# Reshaping a nanobody against a Cellulomonas TfoX domain protein

We begin with a nanobody whose first two binding loops, CDR1 and CDR2, rest against a TfoX N-terminal domain-containing protein from Cellulomonas. All structures and binding effects here come from computation rather than experiment.

Target: MVDEVLVGRVRELVGARVPVEERRMFGGVAFLVGGHMAVGVSGKQGGLMVRVPPEETPSLLAEPGTRPFEMRGRGLAGWLLVEPGAVADDDELDRWVDAGVAHARSLPPKE

Starting nanobody: QVQLVESGGGLVQPGRSLRLSCAASGYLFEDDIMAWYRQAPGKQRELVASIFLPAFIEYADSVKGRFTISRDNGKNTVYLQMNSLKPEDTAVYYCNVDNRNYWGQGTQVTVSS

In silico complex, binder last:
């Protein structure tokens, strides 16, 4: 089950900044900015999935409550999972949402 | 400006396997949703499998446990491994960039004795 409270918190933060599309898929919620996933709420793993520059991934993984977003035992560069405890504070959630939105906006337009 | 070319279809006996490939030319984003659809004669096109990032995979109920979708970004290619094929899997199979509505021309799969 996806954490609907966290989804609501993320919706408010992203929507206050930029036009956003929400897509419910694969048991979670993805927030798309310019057609790119910026952040998401994982139903399976819990927590906030954040898209970041791949080259910044190692330094961001040094922060508390972060881990690689792993798929089939392999970490995916450019994607982090921020554990629910690390985004319980509104200022921390805001900071991670900012990071994901900024990165998504930096990507080439999909269309 | 994405072109998709499916391959790997053919005529096989029930219970056998095929591996479909979908080669993309042009730019695919890591967060594009790639999908396989199929269409049997006289039927509507139906979703078979979709993949969004390697961890987010969905299958039609009729193919769960038999088919596996995967994606190789280094080769710009999406695969559909089809095991334990049944006559009802007979269709033209299409690869698609689902979120951007690009389609391949399709590859025929026929499962018959």

Residues are numbered sequentially along each chain, not by an antibody scheme. In CDR1, Asp31 and Asp32 form salt bridges with the target's Lys110, and Asp31 forms another with its Arg51. Phe29 lies against the target's His36, Pro108 and Lys110. CDR2 is largely hydrophobic, with residues 52 to 56 covering a target patch that includes Phe26, Met37, Phe69, Met71 and Trp79. From CDR3, Arg100 touches the target's Lys110.

Each new design is built on the best so far, which we call the working design, and compared with it.

## 1. p.Ser50Val + p.Leu53Ile

For the p.Ser50Val + p.Leu53Ile variant, predicted affinity holds steady. In CDR2, Ser50 only grazes the target's Phe26, and valine finds no lasting partner. Isoleucine at 53 keeps leucine's contact with the target's Trp79 and adds Leu76, to no evident benefit. We keep the starting design.

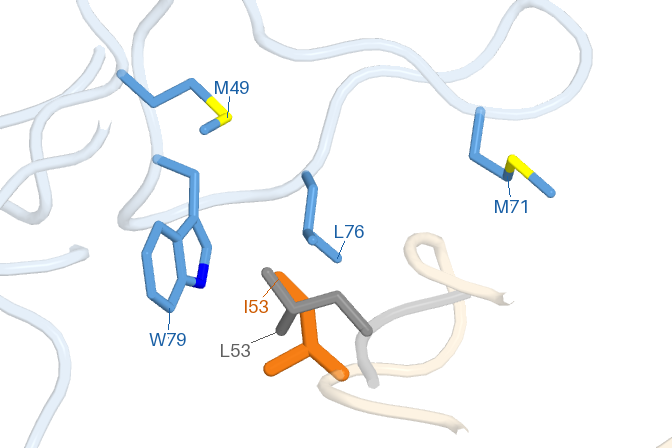
The p.Leu53Ile replacement near target Leu76 and Trp79, with the old side chain gray, the new one orange and target residues blue. Dashes in these pictures mark polar contacts in a single prediction; only those that persist from model to model count as bonds in the text.

## 2. p.Phe29Leu + p.Asp31Glu

For this binder, p.Phe29Leu + p.Asp31Glu is predicted to hinder binding. The variant has no reliable pose, so we can only reason from the old contacts. Leucine offers the target's His36 and Pro108 less surface than phenylalanine. Glutamate keeps the charge but is longer, which may misalign Asp31's salt bridges and its hydrogen bonds to the target's His36 and Met37 backbone. We drop both.

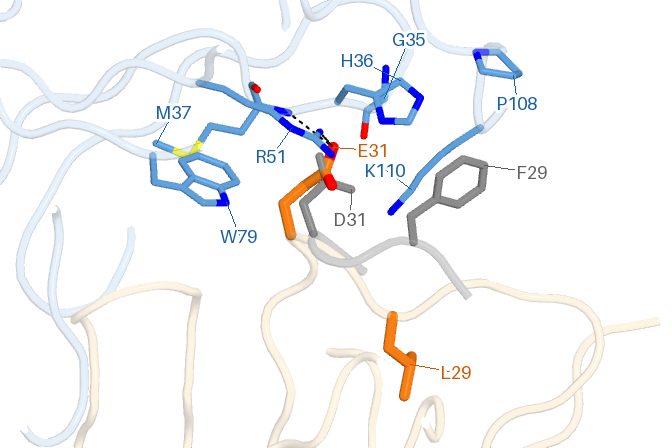
The p.Phe29Leu and p.Asp31Glu replacements beside target His36, Arg51, Pro108 and Lys110.

## 3. p.Ile33Thr + p.Leu53Pro + p.Arg100Val

With p.Ile33Thr + p.Leu53Pro + p.Arg100Val, the model reports impaired binding. The original side chains lie against the target's Met25, Trp79 and Lys110, respectively, and the variant's placement is uncertain. Threonine brings polarity to a greasy contact, proline restricts the CDR2 backbone, and valine lacks arginine's reach. Any could be responsible, and none is kept.

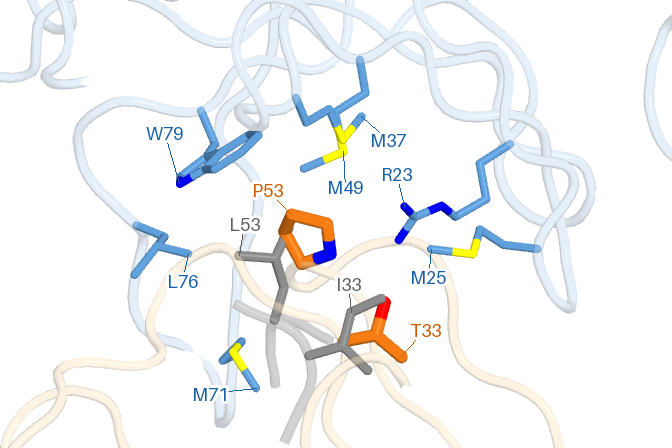
The p.Ile33Thr and p.Leu53Pro replacements, with target Met25, Leu76 and Trp79.

## 4. p.Phe56Arg + p.Glu58Tyr

Next to the working design, the p.Phe56Arg + p.Glu58Tyr variant is expected to bind worse. Phe56 sits among the target's Phe26, Met49 and Phe69, plausibly poor company for a charged arginine. Glu58 hydrogen-bonds to the backbone of that same Phe26. No dependable pose shows what the new side chains do, and we set both aside.

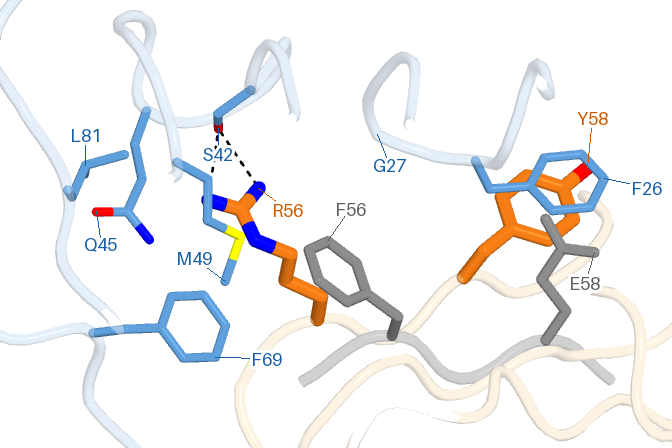
The p.Phe56Arg and p.Glu58Tyr replacements near target Phe26, Met49 and Phe69.

## 5. p.Phe29Lys + p.Glu30Trp + p.Ala55Leu

For p.Phe29Lys + p.Glu30Trp + p.Ala55Leu, computed affinity declines. The pose is unresolved, but lysine would put a positive charge where Phe29 meets the target's Lys110. The other replacements add bulk: Glu30 only brushes the target's Arg51 and Trp79, while Ala55 already touches its Phe69 and Met71. Repulsion or crowding could explain the loss. The working design stays.

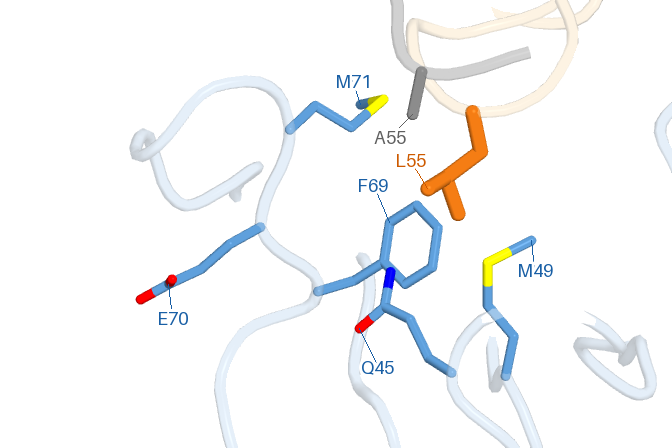
The p.Ala55Leu replacement, with the variant laid onto the earlier pose, near target Phe69, Glu70 and Met71.

## 6. p.Asp31Phe + p.Pro54Met + p.Glu58Met

In the model, p.Asp31Phe + p.Pro54Met + p.Glu58Met hinders binding. Phenylalanine cannot reproduce Asp31's salt bridges to the target's Arg51 and Lys110, which makes it a natural suspect. But the methionines also replace Pro54, against the target's Met71, and Glu58, against its Phe26. Without a trustworthy pose we cannot divide the blame, and all three go.

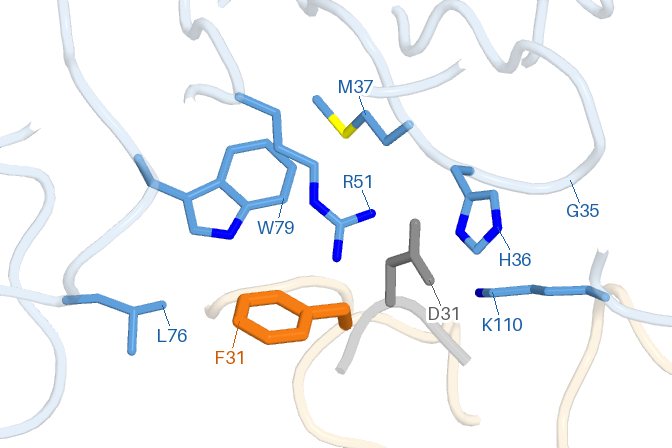
The p.Asp31Phe replacement among target His36, Met37, Arg51 and Lys110.

## 7. p.Asp31Ser + p.Phe56Leu

The prediction for p.Asp31Ser + p.Phe56Leu is impaired binding. Serine can hydrogen-bond but has no charge to offer the target's Arg51 and Lys110. Leucine is hydrophobic but lacks a ring to lay against the target's Phe26 and Phe69. These remain inferences, since the variant cannot be placed with confidence. Neither replacement is retained.

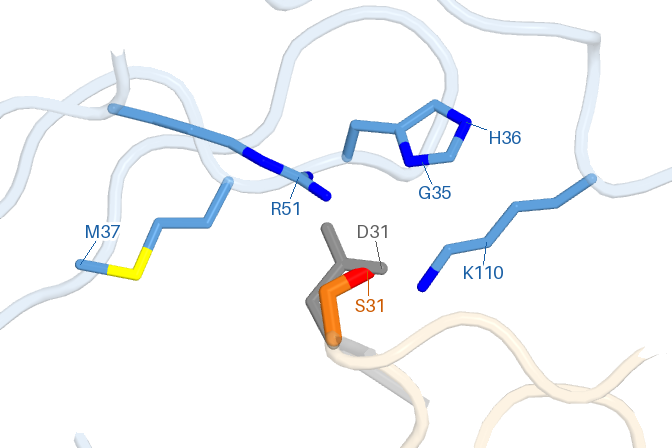
The p.Asp31Ser replacement, with the variant laid onto the earlier pose, beside target His36, Arg51 and Lys110.

## 8. p.Glu30Lys + p.Ser50Thr + p.Leu53Ile

Compared with the working design, p.Glu30Lys + p.Ser50Thr + p.Leu53Ile is predicted to bind about equally well. Lysine gives up Glu30's faint contacts with the target's Arg51 and Trp79. Threonine meets the target's Phe26 more fully than serine, and isoleucine preserves the contact with Trp79. The effects may be small or may cancel, and we stay with the starting design.

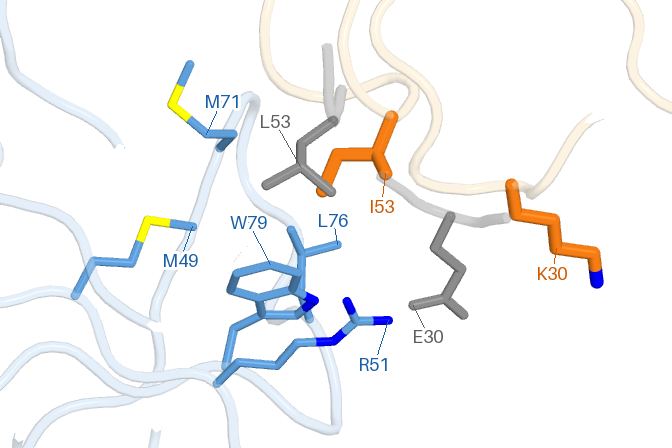
The p.Glu30Lys and p.Leu53Ile replacements near target Arg51, Leu76 and Trp79.

## 9. p.Ile33Val + p.Pro54Ile

For the p.Ile33Val + p.Pro54Ile variant, predicted affinity improves. In CDR1, position 33 trades the target's Met25 for Phe26. In CDR2, isoleucine keeps proline's contact with the target's Met71, while Arg100 lets go of the target's Lys110. The contacts alone hardly explain the gain, though removing proline's rigid ring may let the loop settle better. This becomes the working design.

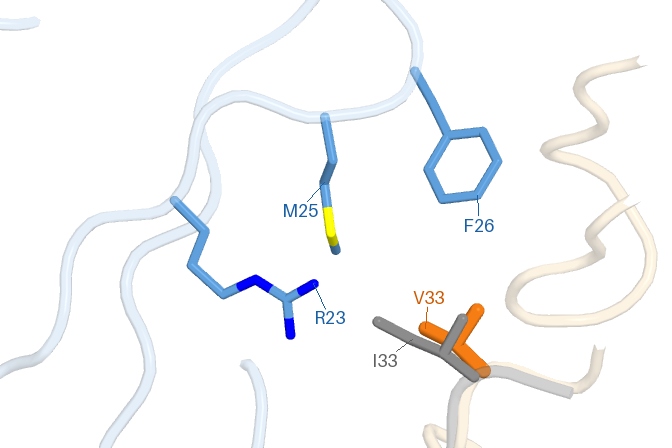
The p.Ile33Val replacement beside target Arg23, Met25 and Phe26.

## 10. p.Ala55Val + p.Glu58Lys

For this binder, p.Ala55Val + p.Glu58Lys helps computed binding. Valine touches the target's Met71 but loses alanine's contact with Phe69. Lysine stays against the target's Phe26 without glutamate's backbone hydrogen bond, and the binder's Ile54 leaves Met71. So the contacts do not account for the result, although that hydrogen bond appears dispensable. We carry both replacements forward.

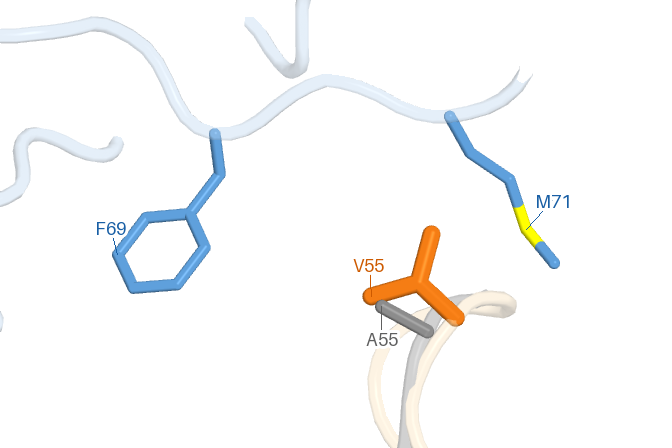
The p.Ala55Val replacement next to target Phe69 and Met71.

## 11. p.Glu30Ser + p.Ile57Val + p.Asn99Asp

The model's verdict on p.Glu30Ser + p.Ile57Val + p.Asn99Asp is improved binding. By now Glu30 has a salt bridge with the target's Arg51 and a hydrogen bond to its Trp79; serine hydrogen-bonds to both. Positions 57 and 99 remain marginal, grazing the target's Phe26 and Arg23.

The neighbors shift as well. Asp31 gives up the target's His36 and a backbone hydrogen bond to Lys110, but settles against Met37 and Trp79. The binder's Leu53 reaches the target's Phe69. A smaller residue at 30 may permit this seating, though it is not tested alone. All three join the working design.

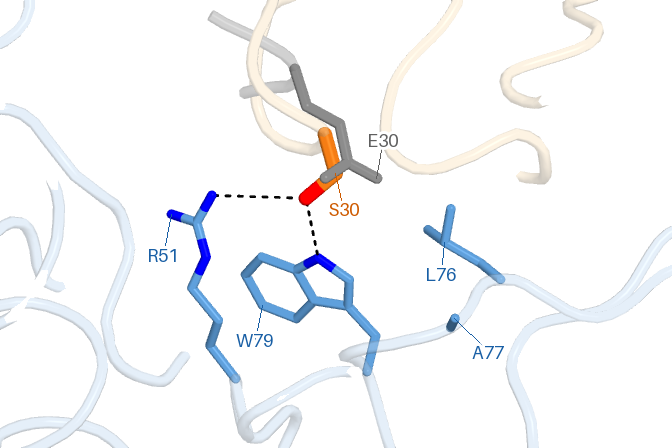
The p.Glu30Ser replacement near target Arg51 and Trp79.

## 12. p.Ser50Gly + p.Leu53Ile + p.Ile54Val

Against this working design, p.Ser50Gly + p.Leu53Ile + p.Ile54Val is expected to bind worse. Glycine, like serine, makes little contact. Isoleucine at 53 keeps the target's Trp79 but trades Phe69 and Leu76 for Met37. Valine at 54 keeps the target's Leu76 and swaps Glu70 for Met71, and the binder's Val55 also loses Glu70. Since p.Leu53Ile appears in two neutral designs, the cause may lie in its companions or the altered loop. We keep none.

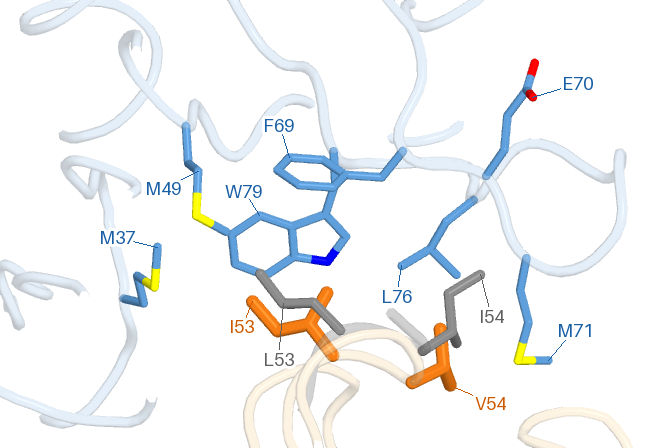
The p.Leu53Ile and p.Ile54Val replacements among target Phe69, Glu70, Met71, Leu76 and Trp79.

## 13. p.Phe52Leu + p.Ile54Glu

With p.Phe52Leu + p.Ile54Glu, modelled affinity declines. Phe52 spans the target's Met25, Phe26 and Met37, whereas leucine reaches only Phe26. Glutamate at 54 leaves the target's Glu70 and Leu76 for Met71, and the binder's Val55 loses Glu70 too. Thinner hydrophobic coverage and an acid near a target acid are both plausible costs. The working design stands.

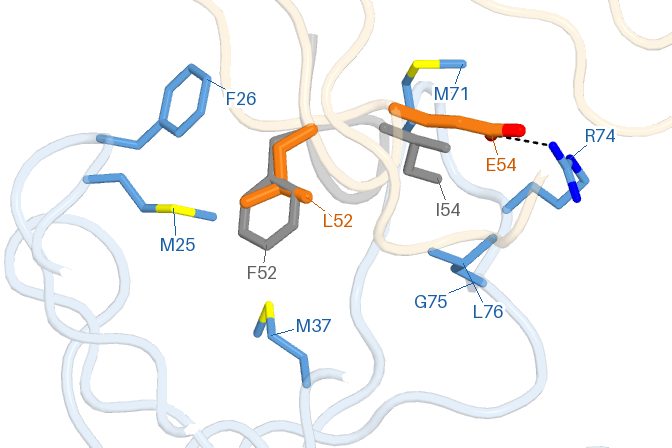
The p.Phe52Leu and p.Ile54Glu replacements, with target Met25, Phe26, Met37, Met71 and Leu76.

## 14. p.Asp32Thr + p.Val33Gly

Here p.Asp32Thr + p.Val33Gly is predicted to hinder binding severely. Threonine removes the charge that pairs with the target's Lys110. Glycine removes the side chain resting on the target's Phe26 and may loosen CDR1. No convincing pose remains to tell these effects apart, and we discard both.

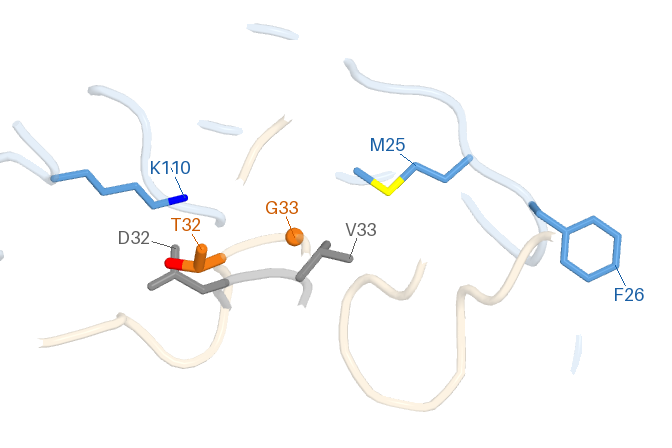
The p.Asp32Thr and p.Val33Gly replacements near target Met25, Phe26 and Lys110.

## 15. p.Phe29Trp + p.Asp31Tyr

The computed result for p.Phe29Trp + p.Asp31Tyr is greatly impaired binding. Tryptophan must fit where phenylalanine meets the target's His36, Pro108 and Lys110. Tyrosine puts a bulky neutral ring where Asp31 bridges the target's Arg51 and Lys110. Crowding and lost charge pairing are likely explanations, though the pose is too uncertain to confirm them. Neither goes forward.

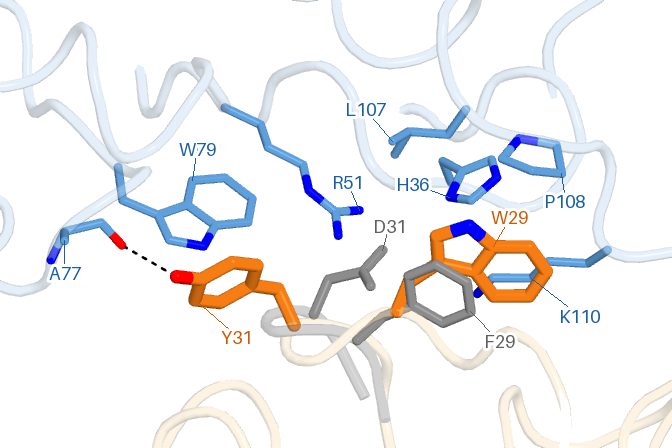
The p.Phe29Trp and p.Asp31Tyr replacements among target His36, Arg51, Trp79, Pro108 and Lys110.

## 16. p.Asp32Ser + p.Asp99Ile

Next to the working design, the p.Asp32Ser + p.Asp99Ile variant is predicted to bind worse. Neither new side chain holds a target contact, so Asp32's salt bridge to the target's Lys110 and Asp99's light touch on its Arg23 both disappear. The binder's Arg100, which has regained Lys110, loses it again, while its framework Asn73 picks up the target's Leu76. Removing two acids facing basic residues probably outweighs that addition. We keep both aspartates.

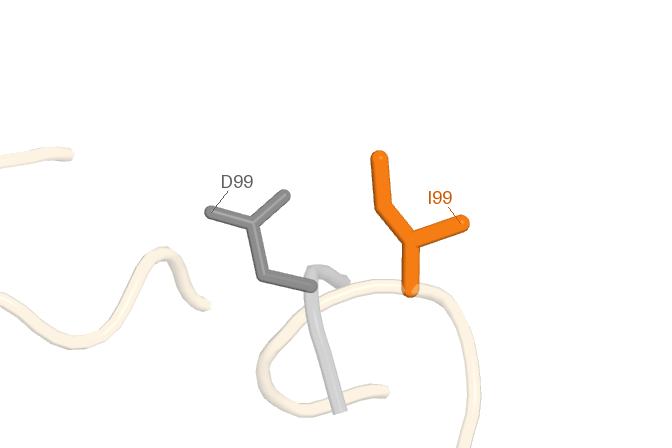
The p.Asp99Ile replacement, with the old binder laid onto the new pose and no target residue close enough to draw.

## 17. p.Ser30Glu + p.Ile54Pro

For p.Ser30Glu + p.Ile54Pro, which restores two starting residues, predicted affinity declines. Glutamate recovers its salt bridge with the target's Arg51 and keeps a hydrogen bond to Trp79. Proline keeps the target's Leu76 but trades Glu70 for Met71. Asp31 regains its hydrogen bonds to the target's His36 and Lys110 yet packs less against Met37 and Arg51, and Leu53 loses the target's Phe69. Close packing may matter more here than extra polar bonds. We retain Ser30 and Ile54.

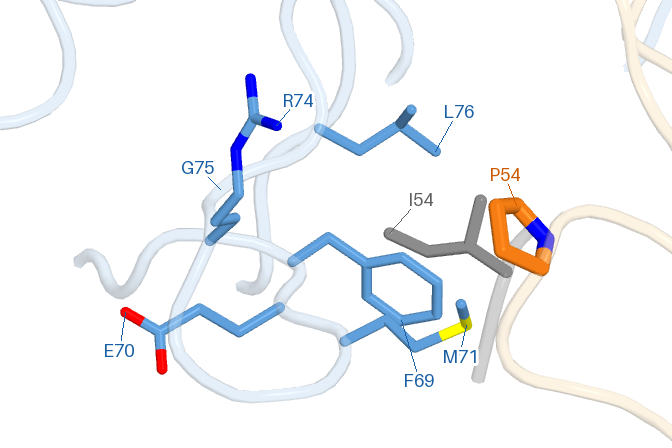
The p.Ile54Pro replacement near target Phe69, Glu70, Met71 and Leu76.

## What this target asks of a binder

The best overall is design 11, carrying p.Glu30Ser + p.Ile33Val + p.Pro54Ile + p.Ala55Val + p.Ile57Val + p.Glu58Lys + p.Asn99Asp. It is predicted to bind far better than the starting nanobody, with moderate confidence in the modelled interface.

Final nanobody: QVQLVESGGGLVQPGRSLRLSCAASGYLFSDDVMAWYRQAPGKQRELVASIFLIVFVKYADSVKGRFTISRDNGKNTVYLQMNSLKPEDTAVYYCNVDDRNYWGQGTQVTVSS

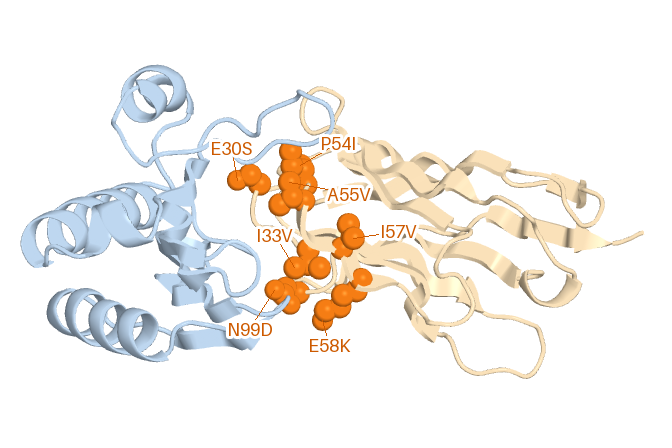
The whole final complex, with the target pale blue, the binder pale orange and side chains that differ from the start as orange spheres.

Because replacements always come in groups, our lessons about single positions are inferences. In CDR1, the predictions favor aspartates at 31 and 32, facing the target's Lys110 and, for Asp31, Arg51. Beside them they favor Phe29 against the target's His36 and Pro108, a small hydrogen-bonding serine at 30 for its Arg51 and Trp79, and a compact hydrophobic valine at 33 on its Phe26.

In CDR2, they favor aromatic rings at 52 and 56, which share the target's Phe26 and extend to its methionines and Phe69. Between these, branched hydrophobic Leu53, Ile54 and Val55 cover the target's Phe69, Glu70, Leu76 and Trp79. Lysine is accepted at 58, positions 50 and 57 make little contact, and CDR3 works at the rim, near the target's Lys110 and Glu111.

The predictions argue against replacing Asp31, even with glutamate, neutralizing Asp32, or exchanging the phenylalanines at 29, 52 and 56. They also disfavor threonine or glycine at 33, and proline or a charged side chain in the hydrophobic stretch of CDR2.